# Editing a nanobody against a NifU domain protein

The target is the NIF system FeS cluster assembly NifU C-terminal domain-containing protein.

Target sequence: MREKVEEVINKIRPSLQMDGGDIELIDVKDGVVKVMLKGACGSCPMSTMTLKMGVERAVKEAIPEVKEVIAI

Starting nanobody, numbered sequentially along the chain: EVQLVESGGGLVQPGGSLTLSCAASGSTSSIFSMAWYRQAPGKKRELVAEIFISGYEKYMDSVKGRFTISRDNAKNSVYLQMNSLRAEDTAVYYCAALSLLRALRFEDHWGQGTLVTVSS

The predicted pose of the binder on its target:
């Protein structure tokens, strides 16, 4: 599972980097994916929640075994 | 921008097989998934199959076991192998791509459609 999650994260990363953000995969355990949103996206008040929802949508659509994505 | 070109549609007998092809060009590095939709006359357009960058495949229930989606990354192409065709599979089949843009915005791209007719 972690390898497939990493592939999806690598596809997402450029989308965030275009706005000065970044994403790091922290952990994959029991269908829960933990990520860290970094840079402008991590501090941007426009929406850490919107970015988390977008990341979760992308990961869960591409990997149905994922139950939840947590942003730390 | 992403452009999609479909091919492979035609007339086929019930129980027959047909392969649809879709080639993507342009900003293909942004593609998150590619899919086939179909629309029969007077019906709502429906998702037939989708393949994600992870390799995960998703199918509508009525085509499971009969249709197979596949991808050739070197050619930026997706294929739909349709086996055991039935009259109910008659529709215009559309290739679609879902692109992931800045700030996690998704954008849809559509081909022109290719007609599949299953008739005895």
């Amino acid at each position: 599972m972690r390898e497939k999650v990493e592939e999806v994260i690598n596809k997402i990363r450029p989308s965030l980097q275009m706005d000065g953000g970044d994403i790091e995969l922290i952990d994959v355990k029991d269908g829960v994916v933990k990520v860290m949103l970094k840079g402008a996206c991590g501090s941007c008040p426009m929406s850490t929640m919107t970015l988390k929802m977008g990341v979760e949508r992308a990961v869960k659509e591409a990997i149905p075994e994922v139950k939840e994505v947590i942003a730390i | 921008e992403v452009q999609l070109v479909e091919s492979g549609g035609g007339l086929v007998q019930p129980g027959g097989s047909l392969t649809l092809s879709c080639a993507a060009s342009g900003s293909t590095s942004s593609i998150f998934s590619m899919a086939w939709y179909r629309q029969a006359p007077g019906k709502k357009r429906e998702l037939v199959a989708e393949i994600f960058i992870s390799g995960y495949e998703k199918y509508m229930d009525s085509v499971k076991g009969r249709f197979t989606i596949s991808r050739d990354n070197a050619k930026n192409s997706v294929y739909l192998q349709m086996n055991s065709l039935r009259a109910e599979d008659t529709a215009v089949y559309y290739c679609a791509a879902l692109s992931l843009l800045r700030a996690l915005r998704f954008e849809d791209h559509w081909g022109q459609g290719t007609l599949v007719t299953v008739s005895s």

All structures and binding effects here are computed predictions, with no experimental measurements behind them.

## Candidate 1

The binder's edits are Ser29 to Asp, Leu104 to Gln and Phe106 to Gln. Ser29 makes a backbone hydrogen bond to target Lys11, Leu104 nestles among target Leu16, Leu51, Gly54 and Val55, and Phe106 lies against target Arg57 and Ala58.

Given these edits, the nanobody is predicted to bind worse than the starting design, our first reference. No reliable binding geometry emerges. Putting a polar amide into Leu104's hydrophobic site is a plausible cost, though the edits cannot be separated.

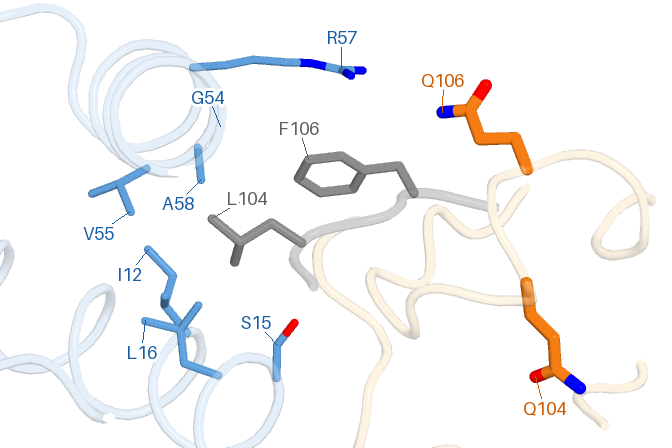
Leu104 to Gln and Phe106 to Gln, overlaid on the reference pose, with old side chains gray, new ones orange, and target residues including Leu16, Val55 and Arg57 blue. Only one of the repeated predictions is pictured each time, with dashes for its possible hydrogen bonds; the text follows the consensus of the predictions, so the two can differ.

## Candidate 2

Phe32 to Val changes a ring resting on target Ala58 and Ala62. Arg102 to Tyr changes a residue that touches target Met18 and forms a salt bridge with target Asp19.

This candidate is expected to be looser than the reference, and its placement is uncertain. Valine has less reach and tyrosine has no positive charge, so either could contribute.

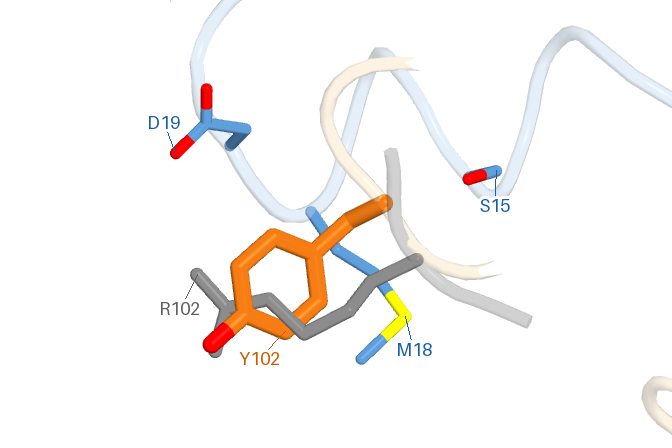
Arg102 to Tyr beside target Ser15, Met18 and Asp19.

## Candidate 3

CDR3 takes Leu100 to Asp, Leu104 to Ile and Phe106 to Arg. Leu100 sits against target Ile12 and Ser15, while the other two cover the target helix from Leu51 to Ala58.

Once these are introduced, the nanobody becomes a weaker binder in the prediction. Its new contacts are unresolved, but I suspect that charges are poor substitutes for this loop's nonpolar packing.

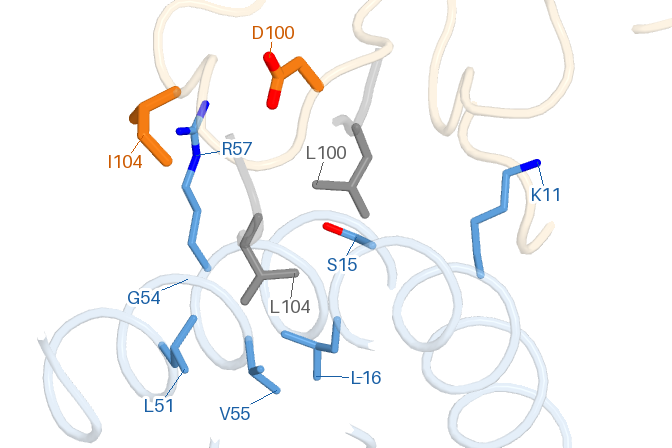
Leu104 to Ile and Leu100 to Asp, overlaid on the reference pose near target Ser15, Leu16 and Val55.

## Candidate 4

Here we have Ser54 to Arg, Leu100 to Ile and Leu104 to Phe. Binder Ser54, in CDR2, hydrogen-bonds to the backbone of target Ala62, and the leucines meet target residues including Ile12 and Leu16.

Predicted binding moves downward, with no dependable pose. Extra bulk at binder position 54 or 104 may be hard to accommodate.

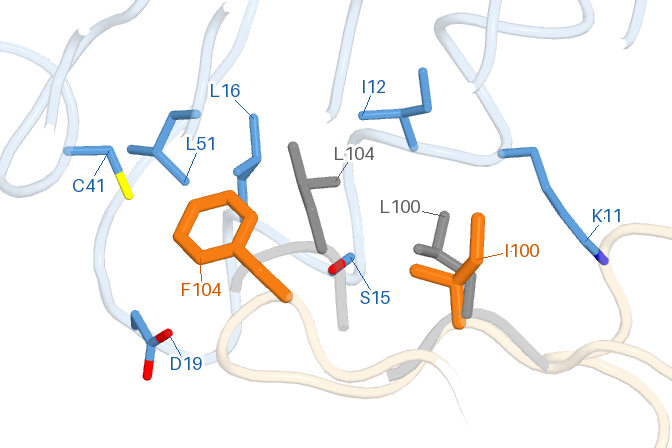
Leu104 to Phe and Leu100 to Ile, overlaid on the reference pose near target Ile12, Leu16 and Leu51.

## Candidate 5

CDR1 receives Ser30 to Arg and Ile31 to Thr. Ser30 has no persistent target contact, and Ile31 only grazes target Lys11.

With this pair, the nanobody is expected to bind worse. The complex is poorly defined, and such sparse original contacts do not explain the loss.

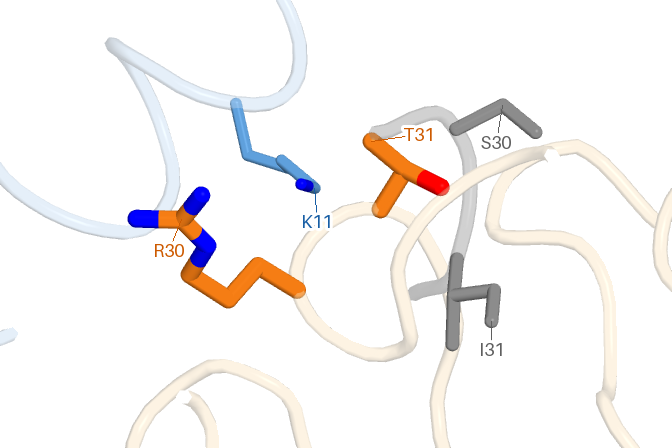
Ile31 to Thr and Ser30 to Arg, overlaid on the reference pose near target Lys11.

## Candidate 6

The same loop takes Ser29 to Gly, Ser30 to Lys and Ile31 to Arg. This stretch meets target Lys11, mainly through the backbone of Ser29.

The computed result is a looser binder, again without a trustworthy placement. Like candidate 5, it adds positive charge near the target's lysine, so repulsion is one possibility.

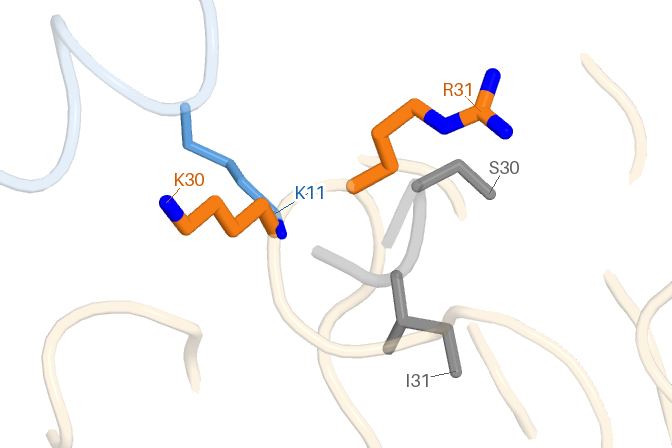
Ile31 to Arg and Ser30 to Lys, overlaid on the reference pose near target Lys11.

## Candidate 7

Phe32 to Val now comes with Leu101 to Ala. Phe32 covers target Ala58 and Ala62, and Leu101 hydrogen-bonds through its backbone to target Ser15.

Once both are made, modelled binding weakens, and the starting design remains the reference. No clear pose is available. Alanine can make the same backbone bond, so my suspicion falls on the missing ring, a loss shared with candidate 2.

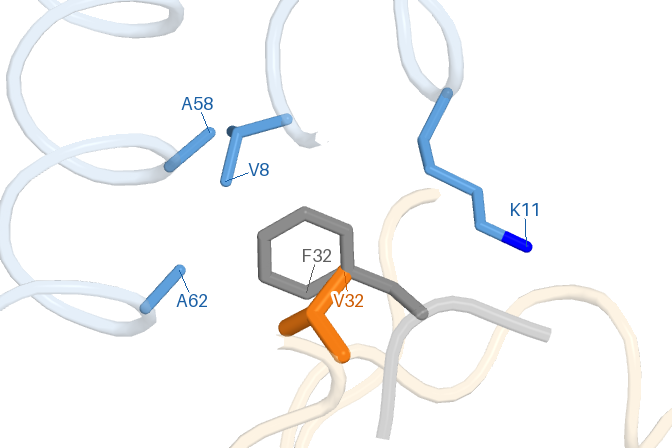
Phe32 to Val among target Val8, Lys11, Ala58 and Ala62.

## Candidate 8

The edits are Phe52 to Tyr and Ile53 to Val in CDR2, plus Leu100 to Ile. Phe52 lies on target Glu61 and Ala62, Ile53 on target Lys11, and Leu100 on target Ile12 and Ser15.

Predicted binding moves sharply upward, and all three edits enter the new reference. Tyr52 and Val53 keep their predecessors' partners, Ile100 lightly brushes target Ile12, Ser15 and Ala58, and binder Leu104 now reaches target Ile12. These conservative changes may let the loops seat better, although the contacts hardly explain so large a gain.

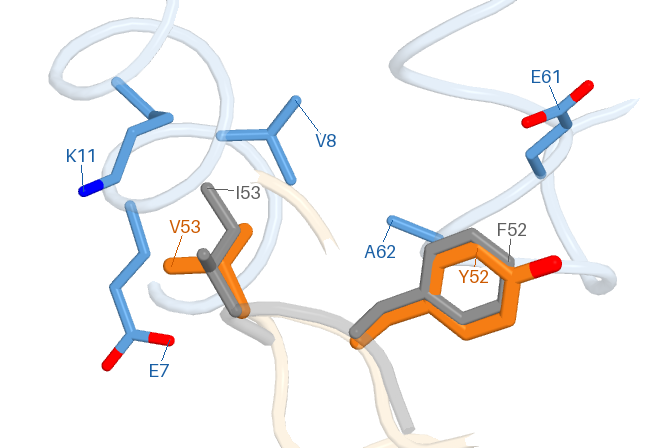
Phe52 to Tyr and Ile53 to Val beside target Lys11, Glu61 and Ala62.

## Candidate 9

Phe32 to Tyr and Tyr56 to Met alter two rings around target Ala62. Phe32 also touches target Ala58, and Tyr56 target Pro64.

Given these edits, the nanobody is predicted to bind far worse than the new reference. It cannot be placed with confidence. A hydroxyl may be unwelcome against the target's alanines, and methionine offers no flat face to the proline.

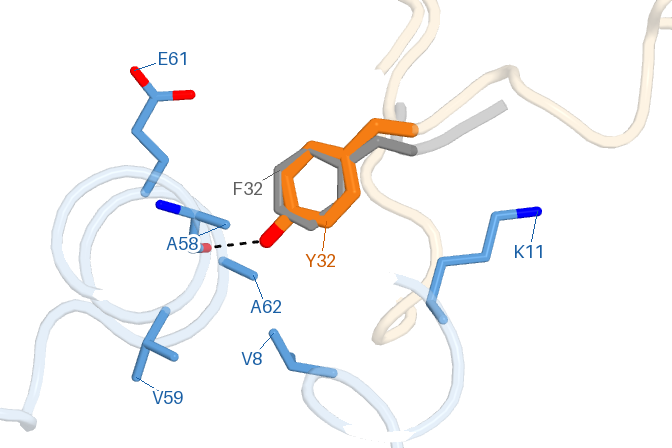
Phe32 to Tyr near target Val8, Ala58 and Ala62.

## Candidate 10

Tyr56 to Phe changes the residue over target Ala62 and Pro64, and Phe106 to Val the one over target Arg57 and Ala58.

This candidate is modelled as much looser than the reference. Without a settled geometry, I cannot tell whether the missing hydroxyl or the smaller side chain at 106 matters more.

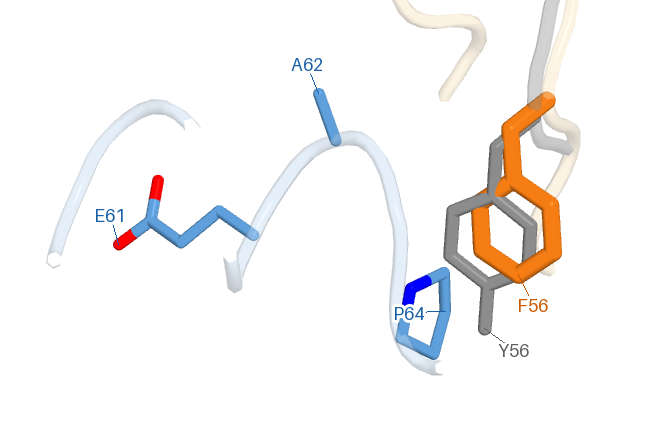
Tyr56 to Phe, overlaid on the reference pose near target Glu61, Ala62 and Pro64.

## Candidate 11

This one combines Tyr52 to Phe, Arg102 to Tyr and Leu104 to Pro. Tyr52 contacts target Glu61 and Ala62, and Arg102 holds target Met18 and Asp19. Leu104 fills its hydrophobic site while its backbone bonds to target Ser15.

With these in place, the nanobody becomes a far weaker predicted binder. Its contacts are uncertain, but tyrosine cannot keep the salt bridge, and proline, lacking an amide hydrogen, could disrupt the loop's backbone bonding.

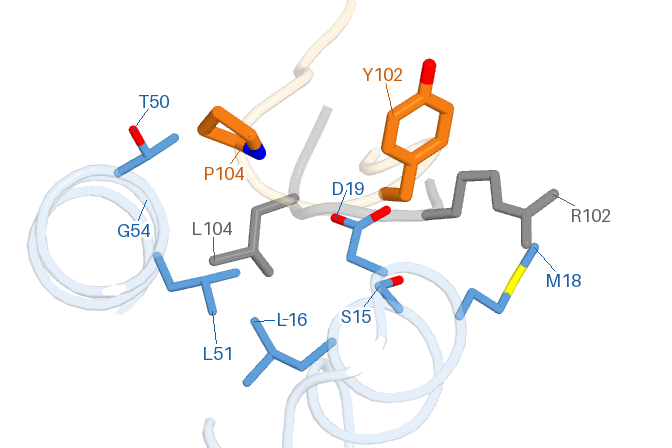
Leu104 to Pro and Arg102 to Tyr near target Ser15, Asp19 and Leu51.

## Candidate 12

The edits are Phe32 to Tyr, Arg102 to Thr and Phe106 to Glu. Both phenylalanines touch target Ala58, and Arg102 pairs with target Asp19.

The direction of computed binding is steeply downward, with no convincing pose. Losing the salt bridge is a reasonable explanation, though Tyr32 also appeared in candidate 9 and may share the blame.

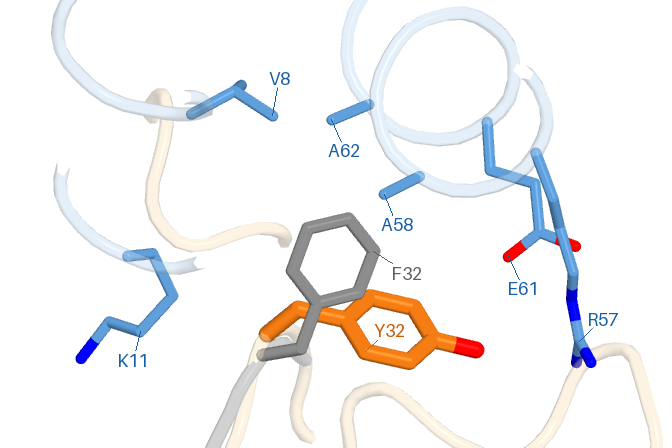
Phe32 to Tyr, overlaid on the reference pose near target Val8, Ala58 and Ala62.

## Candidate 13

Thr28 to Ile and Ser29 to Asp in CDR1 accompany Ser99 to Val in CDR3. Only Ser29 has a steady contact, its backbone bond to target Lys11.

With this set, the nanobody is predicted to bind better, and it becomes the reference. Asp29 keeps the backbone bond, while Ile28 and Val99 make no lasting contact. Binder Phe32 gains target Val8, and Tyr52 hydrogen-bonds to target Glu61. Against that, binder Glu50 approaches the like-charged Glu61, and binder Phe106 leaves target Arg57 and Ala58.

An acid near the target's lysine may help, as may a shift in the loops. Asp29 was also in candidate 1, so it does not guarantee a gain.

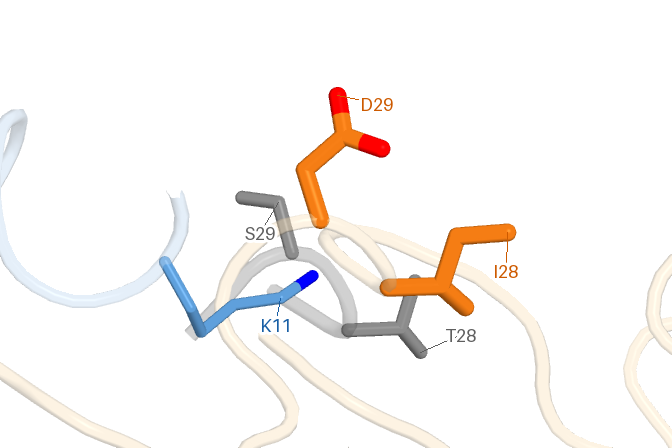
Ser29 to Asp and Thr28 to Ile near target Lys11.

## Candidate 14

Next come Ser54 to Gly and Leu98 to Arg. Ser54 touches target Ala62 and bonds to its backbone, whereas Leu98, in CDR3, has no regular partner on the target.

Predicted binding moves upward, and both edits join the reference. Arg98 forms a salt bridge with target Glu61, while binder Lys58 loses its own. Binder Gly54 just skims target Lys4 and Glu7. Arginine may be the better-placed partner for the glutamate, though glycine could also ease the CDR2 turn.

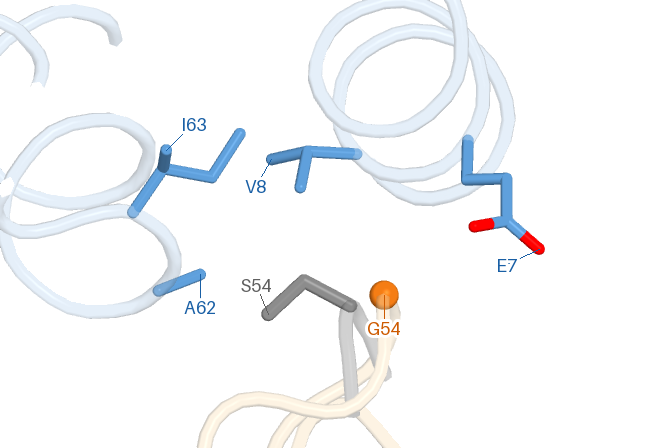
Ser54 to Gly near target Glu7, Val8, Ala62 and Ile63.

## Candidate 15

The binder takes Ile31 to Val, Tyr52 to Asp and Gly54 to Gln. Ile31 grazes target Lys11, and Gly54 target Lys4 and Glu7. Tyr52 lies against target Glu61 and Ala62, hydrogen-bonding to the former.

The expected outcome is a far looser binder, with no well-defined arrangement. I would look first at Asp52, which removes a ring and puts negative charge beside the target's glutamate.

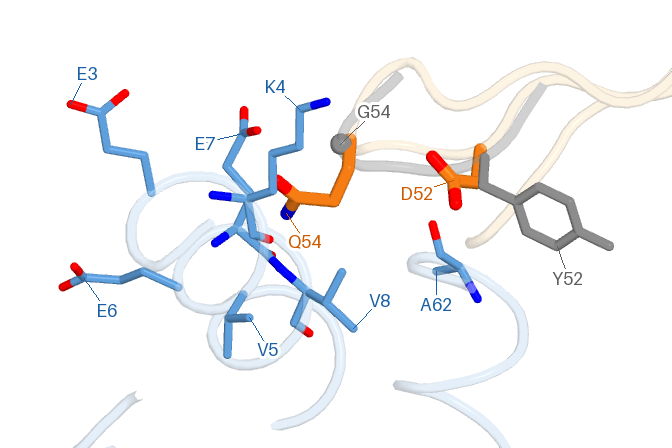
Tyr52 to Asp and Gly54 to Gln, overlaid on the reference pose near target Lys4, Glu7, Val8 and Ala62.

## Candidate 16

CDR2 receives Gly54 to Leu and Tyr56 to Asp. The glycine scarcely reaches target Lys4 and Glu7, while the tyrosine covers target Ala62 and Pro64.

Once these are introduced, modelled binding becomes much weaker. Leu54 packs against target Lys4, Glu7, Val8 and Ile63, but Asp56 only brushes the tyrosine's former partners. Binder Tyr52 loses its bond to target Glu61 and its contact with target Ala62, and Val53 loses target Val8. The leucine's new packing apparently cannot repay the disturbance along the loop, whichever edit causes it.

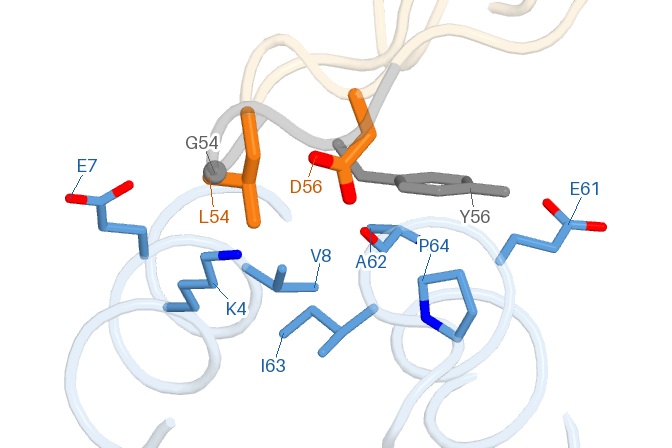
Gly54 to Leu and Tyr56 to Asp among target Lys4, Glu7, Ala62 and Pro64.

## Candidate 17

Arg102 to Asn changes the partner of target Met18 and Asp19. Leu104 to Phe changes the residue among target Leu16, Leu51, Gly54 and Val55.

Expected binding heads sharply downward, so the reference stands. Asn102 merely grazes target Ser15, and Phe104 meets target Thr50, Leu51 and Gly54, giving up Leu16 and Val55. Binder Ile100 and Ala103 both lose their hold on target Ser15. With the salt bridge gone and a larger ring to fit, CDR3 probably shifts out of its seat.

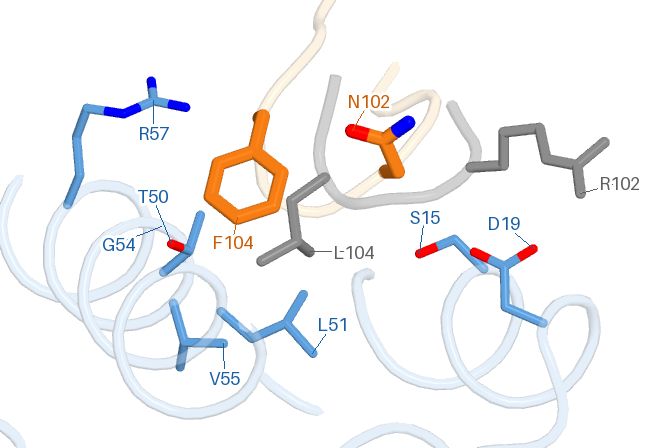
Leu104 to Phe and Arg102 to Asn near target Ser15, Asp19, Thr50 and Leu51.

## What the target wants

The best design is candidate 14, predicted to bind far better than the start. It carries Thr28 to Ile, Ser29 to Asp, Phe52 to Tyr, Ile53 to Val, Ser54 to Gly, Leu98 to Arg, Ser99 to Val and Leu100 to Ile.

Final sequence: EVQLVESGGGLVQPGGSLTLSCAASGSIDSIFSMAWYRQAPGKKRELVAEIYVGGYEKYMDSVKGRFTISRDNAKNSVYLQMNSLRAEDTAVYYCAARVILRALRFEDHWGQGTLVTVSS

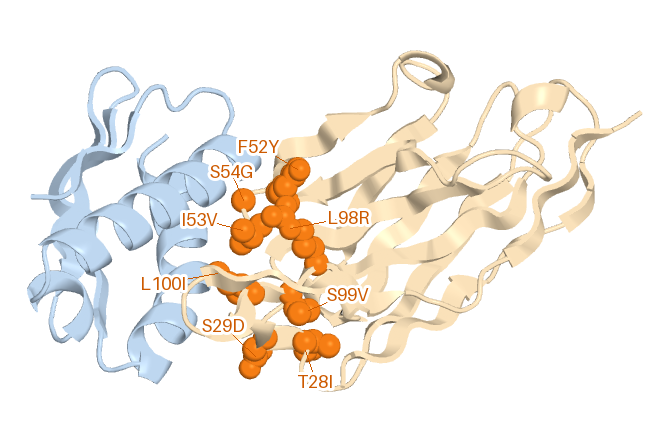
The final complex, with the target pale blue, the binder pale orange and side chains that differ from the start as orange spheres.

Because edits always came in groups, preferences at single positions are inferences. In CDR3, the predictions favor Leu104 in the hydrophobic site around target Leu16 and Val55, and an aliphatic Ile100 against target Ile12. The backbone of binder residues 101, 103 and 104 hydrogen-bonds to target Ser15, while Arg98 and Arg102 supply positive charges for target Glu61 and Asp19, respectively.

In the other loops, they favor aromatic Phe32, Tyr52 and Tyr56 around target Ala62, compact Val53 and Gly54, and Asp29 with its backbone bonded to target Lys11. They disfavor combinations that replace Leu104, Arg102 or Phe32, put acids in place of the CDR2 rings, add bulk at binder position 54, or add positive charge to CDR1.